User: How can a small helical binder grip a site where exposed strand backbone, nonpolar side chains and charged groups lie side by side? The target is a phage head-tail adapter protein from Bacillales.

Target sequence: MNEEFPHHVEFQIVGKVPDGGGGYKEDWVTVLDFNGFLDTPNSQELFQAQQLNYTLDRNLFYPYRTDVKEQMRCLFRYDSTVETYELVSKPQDQGGQRETMKLMLKLVPNG

Starting binder: NDAEEAAQENYEFFREFFDPEDILDVIENWLEIARRSAKYADEGDEEYSEEYLEFLEDLKPFFEEKIAEENQ

Backbone model:
């Protein structure tokens, strides 16, 4: 089970939350978390991304579900490191089989 | 006042992505995740975690009210 999907990821949207001082602020809030497989794109995918002028840093594969939206961002936490990803496009149902989703991700530089 | 405005803004943000029938599941997921995070809050963050959870617990019935208004 976890060997197939060993990476825990979070998906976030923008929401309003208390700022700790009596007011409110916009922040990214986690609305989904689950296990997936973060993988490196192959050479053909990277060449295609270059030809179509978009950035592709990782592919995320995860069990079929329909609640991940293109406007979300994805976090991967491991040890003391957090990697933040933007979705390059909407999630794809691989082969239309309703078994495994594929999601193309672009790494966001930590600011 | 400010809390109600923040709740309204949250409703508007969520409605951009989710239909009314799904929104309550999304807010419940957020609340469940926040409850888990509060268990592991750093020392000194307990008061904020309480404020955050209290806000979220009030947000769900606010969403229910807004959905009901849309269905009228």
């Amino acid at each position: 089970m976890n060997e197939e999907f060993p990476h825990h990821v979070e998906f976030q949207i923008v929401g309003k939350v208390p700022d700790g001082g009596g007011g409110y602020k916009e922040d990214w809030v986690t609305v989904l978390d689950f296990n997936g497989f973060l993988d490196t794109p192959n050479s053909q995918e990277l060449f295609q991304a270059q030809q179509l002028n978009y950035t592709l840093d990782r592919n995320l594969f995860y069990p079929y579900r329909t609640d991940v939206k293109e406007q979300m961002r994805c976090l991967f936490r491991y040890d003391s490191t957090v990697e933040t990803y933007e979705l390059v496009s909407k999630p794809q149902d691989q082969g239309g089989q309703r078994e495994t989703m594929k999601l193309m991700l672009k790494l966001v530089p930590n600011g | 006042n400010d809390a109600e405005e923040a709740a309204q803004e949250n409703y508007e943000f969520f409605r951009e992505f989710f239909d009314p029938e799904d929104i309550l599941d999304v807010i419940e997921n957020w609340l469940e995740i926040a409850r888990r995070s509060a268990k592991y809050a750093d020392e000194g963050d307990e008061e904020y975690s309480e404020e955050y959870l209290e806000f979220l617990e009030d947000l769900k019935p606010f969403f229910e009210e807004k959905i009901a208004e849309e269905n009228q």

Model: It has to cover nonpolar surface while finding partners for the polar groups. Initially, binder helix 1 lies along target K16 and Y24, helix 2 along target V29 to D33, and helix 3 against target P18. Every structure and outcome here is a computed prediction, not a laboratory measurement.

User: In the first trial, would the binder bind better or worse after A3M+I33F+Y48N?

Model: Worse, by prediction. On helix 2, F33 keeps target T30 but trades V31, L32 and D33 for E10. On helix 3, N48 loses tyrosine's packing and its hydrogen bond to the target P18 backbone. Either loss could matter, while M3 still meets target Y24.

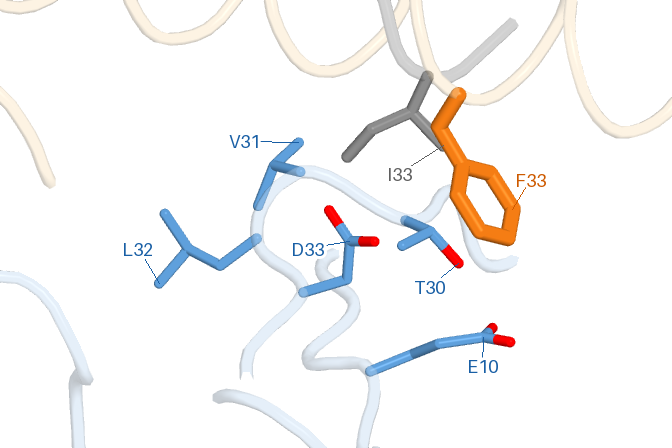
I33F near target E10 and T30 to D33, with the old side chain gray, the new one orange and target residues blue. Dashes in these pictures mark polar contacts in a single prediction; some don't hold up in repeat predictions, and the text doesn't count them.

User: With A6Q+F55V, would the binder hold on more firmly?

Model: No, less firmly, the model suggests. Q6 still touches target Y24, and V55 still touches target P18 and Y24, so the contacts offer little explanation. Valine may cover that patch less fully than a ring.

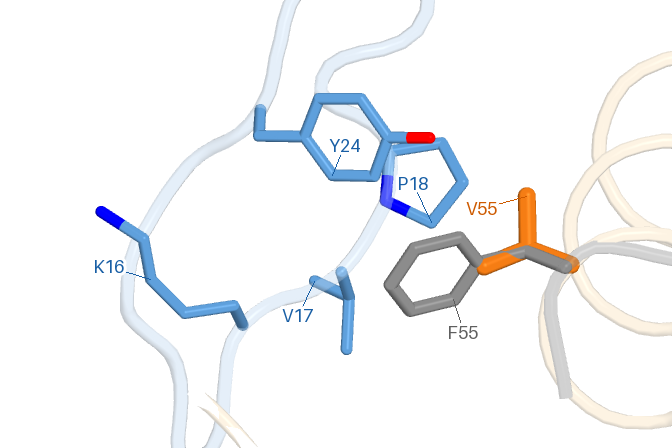
F55V beside target P18 and Y24.

User: What is the expected outcome of F13M+Y52V?

Model: Predicted binding is likely impaired. M13 shifts from target V14 toward K16, and V52 leaves target V17 for P18. Binder W30 and I33 also lose target V31 and L32 respectively, suggesting a looser fit along helix 2.

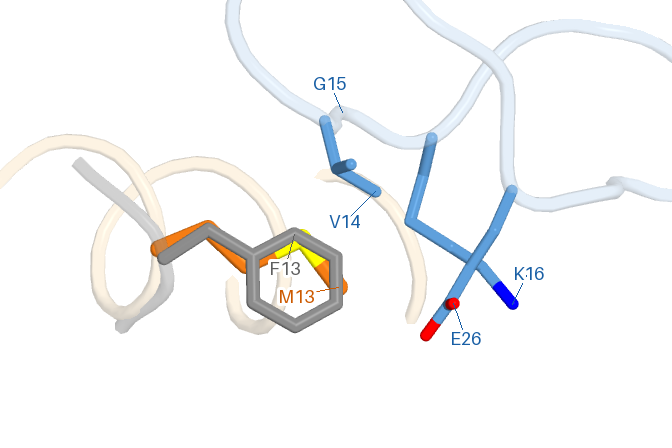
F13M near target V14, G15, K16 and E26.

User: Which binds more tightly, Y48F+F55I or the running best?

Model: The running best, still the starting design, by a large predicted margin. Without a hydroxyl, F48 cannot hydrogen-bond to target P18, and its packing goes too. I55 keeps phenylalanine's partners, though its branched shape may share the blame.

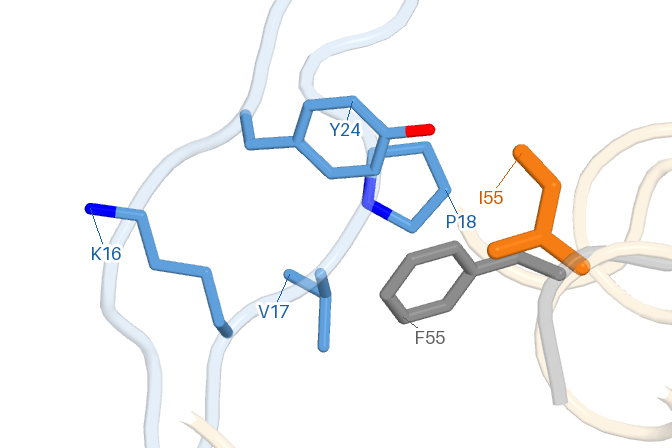
F55I beside target P18 and Y24.

User: Does A3K+E9D+N29S leave affinity unchanged?

Model: No, predicted affinity increases, and this becomes the running best. N29 only grazes the target, whereas S29 hydrogen-bonds to the target V31 backbone. K3 retains target Y24, and D9 keeps the salt bridge to target K16. The new bond is a plausible cause, but serine is not tested alone.

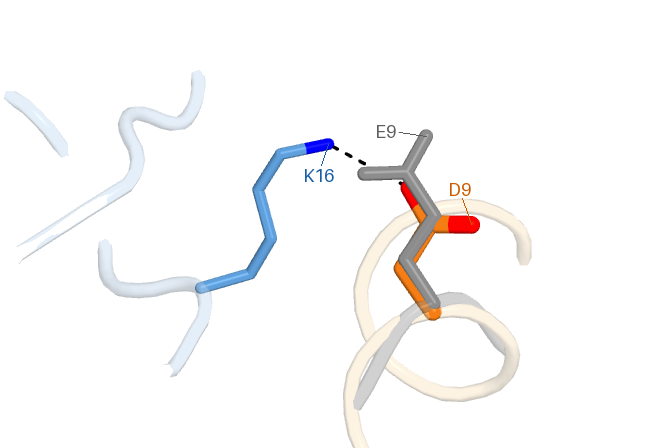
E9D beside target K16.

User: Would the binder bind better or worse after D9L+F17L+F55W?

Model: Neither; binding is predicted to be similar. L9 replaces the salt bridge to target K16 with packing, while W55 adds a hydrogen bond to that lysine's backbone, perhaps compensating. L17 preserves contact with target I13 and Q71. These mutations are not kept.

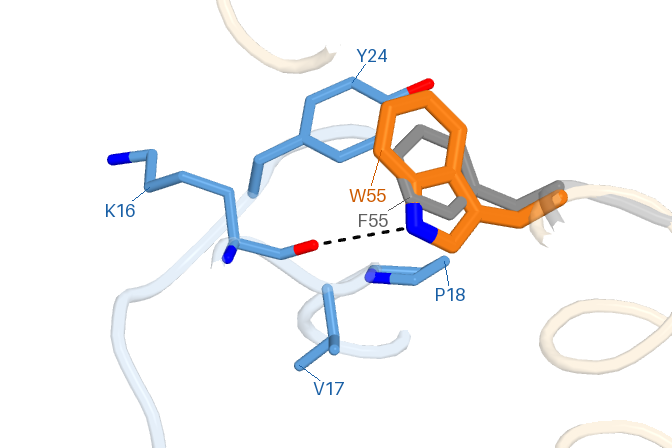
F55W near target K16, P18 and Y24.

User: Would F17Y+E51Q give a firmer hold?

Model: No, the modelled hold is about as firm as before, so the running best stands. Y17 adds contact with target K69, while Q51 largely withdraws from target P18.

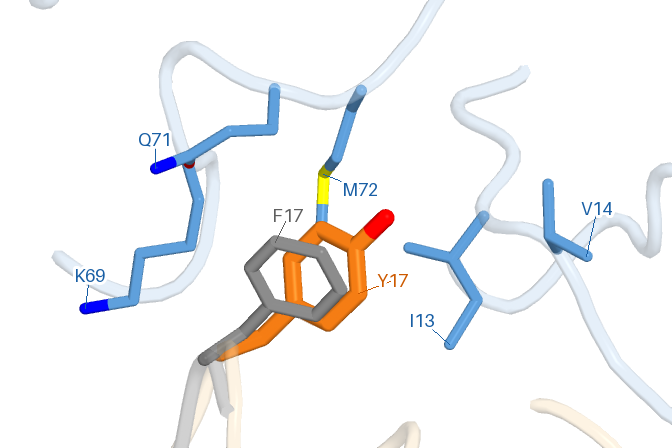
F17Y near target I13, K69 and Q71.

User: How should N10G+Y48E fare against the running best?

Model: Binding is predicted to be severely impaired. No reliable bound arrangement emerges, so the new contacts are unknown. The replaced side chains hydrogen-bond to the target backbone at K16 and P18, and removing both plausibly leaves that stretch unanchored.

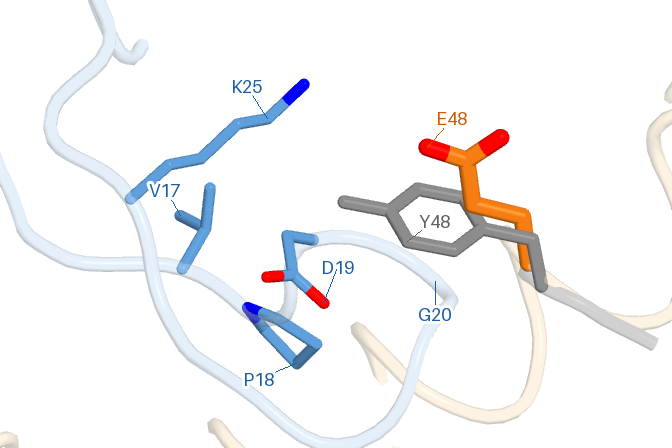
Y48E near target P18, D19 and G20, with the variant laid onto the earlier design's pose.

User: Between K3W+N10Q+F13W and the running best, which binds more tightly?

Model: The running best, in the prediction. W3 keeps target Y24, and Q10 keeps the bond to the target K16 backbone. However, W13 moves from target G15 and E26 to I13, and binder W30 loses target V17. The added bulk may disturb the fit.

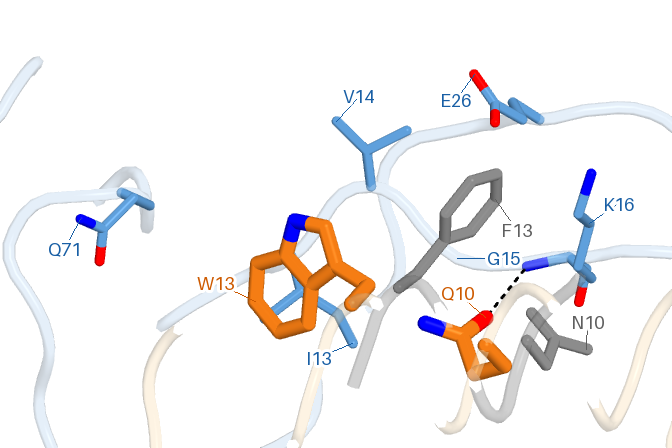
N10Q+F13W near target I13 to K16 and E26.

User: Does affinity stay the same with F13V+F17L?

Model: No, computed affinity rises, and both mutations carry forward. V13 gives up target G15 and E26, while L17 retains target I13 and Q71. Nearby, binder F18 gains target I13, binder D19 forms a salt bridge with target K69, and binder D22 hydrogen-bonds to target T66. Smaller side chains on helix 1 may let the adjoining loop settle closer.

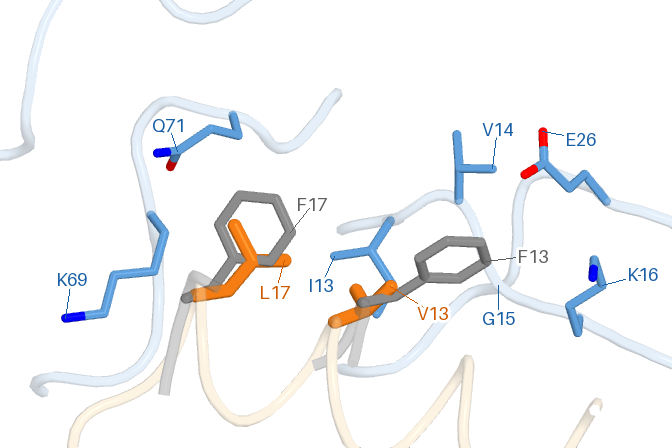
F13V+F17L near target I13, V14, K69 and Q71.

User: After F14Y+D19E+F55S, would the binder bind better or worse?

Model: Far worse, according to the model. Y14 keeps target I13, but E19 loses the salt bridge to target K69 despite retaining the charge. Small, polar S55 loses target Y24, so separate parts of the interface may weaken together.

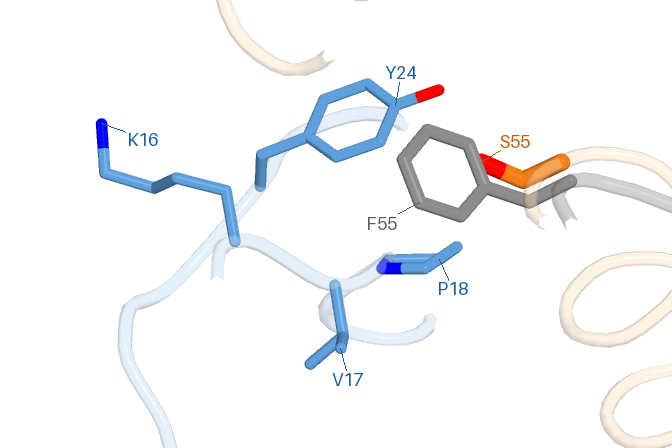
F55S beside target P18 and Y24.

User: Would the binder hold more firmly with L17W+I33L?

Model: No, the expected hold is much weaker. W17 trades target I13 for K69, and the polar links from binder D19 and D22 disappear. L33 retains only target T30, suggesting that shape matters along this strand as well as hydrophobicity.

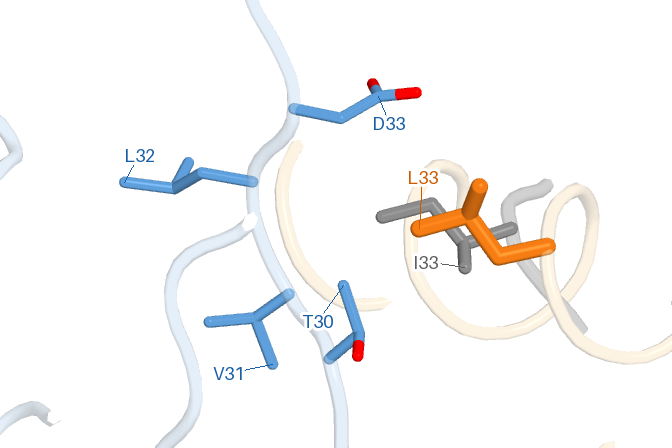
I33L beside target T30 to D33.

User: What is the forecast for L17A+Y48E+Y52M?

Model: Binding is expected to be weaker than for the running best. Short A17 loses target I13, and E48 makes no lasting contact, giving up tyrosine's backbone bond. M52 still covers target V17 and adds P18, making it a less obvious suspect.

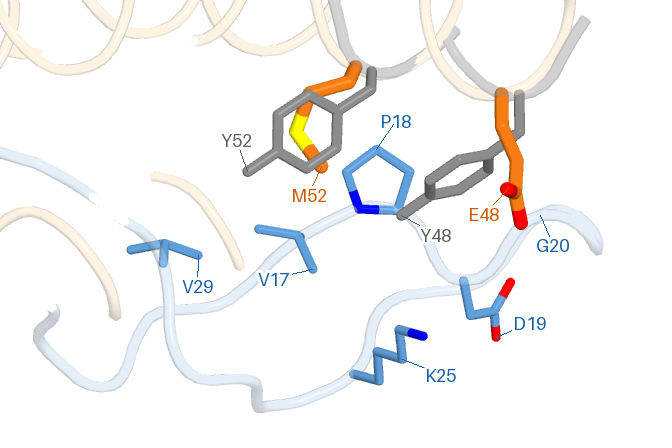
Y48E+Y52M near target V17 to G20.

User: Which is the tighter binder, F18Y+I33V+Y52H or the running best?

Model: The running best is predicted to be tighter. Y18 and H52 gain hydrogen bonds to the target backbone at D67 and P18 respectively. Yet Y18 loses target I13 and M72, and V33 keeps only target T30. The new bonds apparently do not repay the lost packing and the lost links from binder D19 and D22.

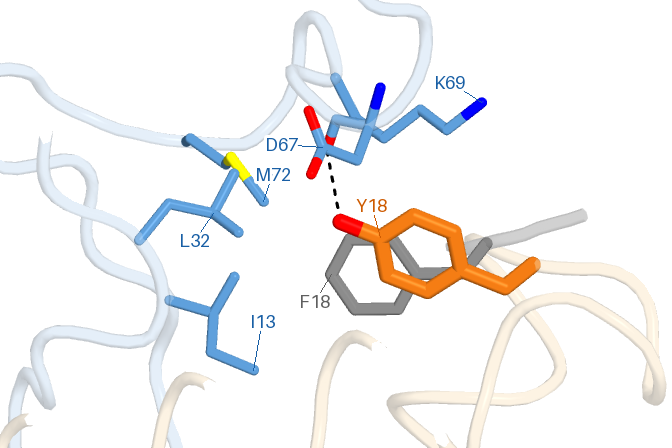
F18Y near target I13, D67, K69 and M72.

User: Does S29F+F55Y leave affinity intact?

Model: No, predicted affinity drops sharply. F29 lies against target V31 to D33 but cannot make serine's hydrogen bond, and binder D19 and D22 again lose their partners. Y55 keeps its packing and bonds to the target K16 backbone, so suspicion falls more on F29, without proof.

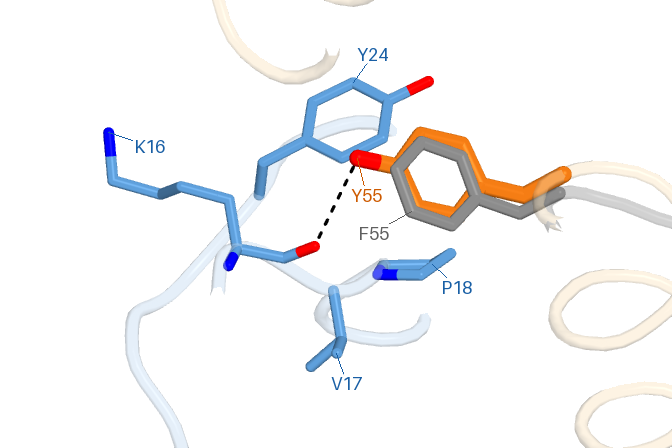
F55Y near target K16, P18 and Y24.

User: Would the binder bind better or worse after K3E+D9N+Y52M?

Model: Neither; modelled binding is similar, and the running best stays. E3 still meets target Y24, N9 touches target K16 without a salt bridge, and M52 covers target V17 and P18. That salt bridge again looks dispensable.

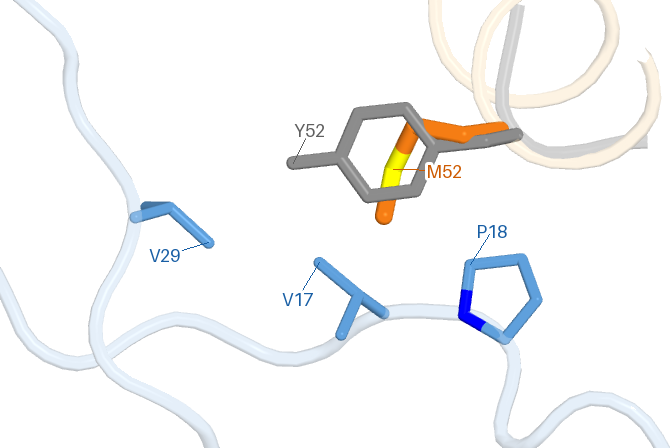
Y52M near target V17, P18 and V29.

User: With K3E+S29P+Y48R, would the grip be firmer?

Model: No, it is predicted to be less firm. E3 keeps target Y24, but P29 and R48 lose the side-chain hydrogen bonds to the target backbone at V31 and P18. Proline may also strain helix 2, although binder W30 gains a backbone bond with target T30.

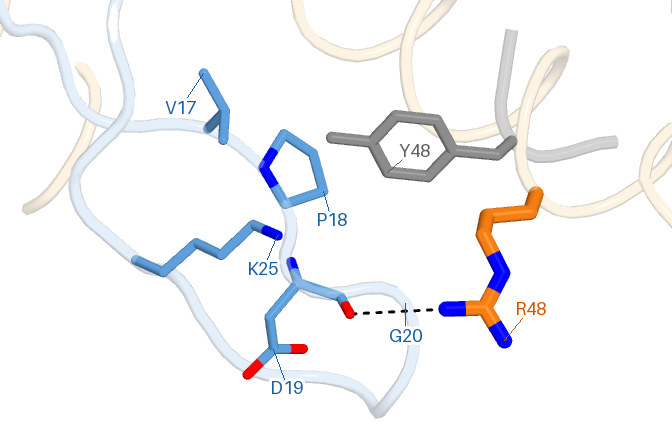
Y48R near target P18, D19 and G20.

User: Which design comes out best overall?

Model: The one carrying A3K+E9D+F13V+F17L+N29S. It is predicted to bind better than the start, with a confidently modelled interface.

Final binder: NDKEEAAQDNYEVFRELFDPEDILDVIESWLEIARRSAKYADEGDEEYSEEYLEFLEDLKPFFEEKIAEENQ

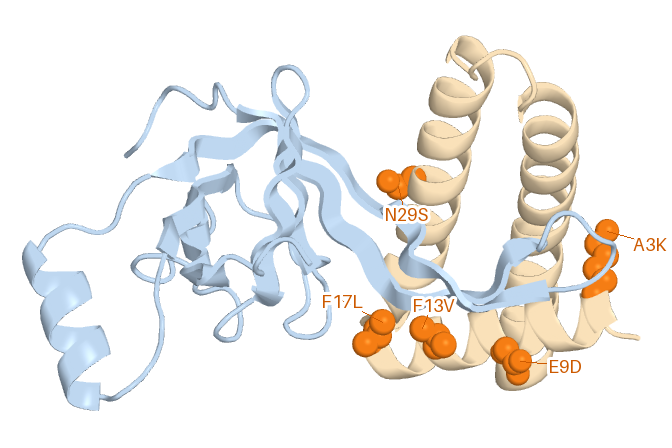
The final complex, with the target pale blue, the binder pale orange and side chains that differ from the start as orange spheres.

User: What does this target want from a binder?

Model: The predictions favor side chains that hydrogen-bond to its exposed backbone: binder N10 to target K16, a small S29 to target V31, and Y48 to target P18. They also favor well-fitted nonpolar groups, with binder I33 along target T30 to D33, F18 against target I13 and M72, and an aromatic ring at binder position 55 over target P18 and Y24. The modestly sized binder pair V13 and L17 seems to help D19 and D22 reach target K69 and T66.

Binder positions 3 and 9 look more tolerant. Because the mutations come in groups, individual blame remains an inference, but the predictions argue against replacing binder Y48 or I33, shrinking F55, or putting phenylalanine or proline at position 29.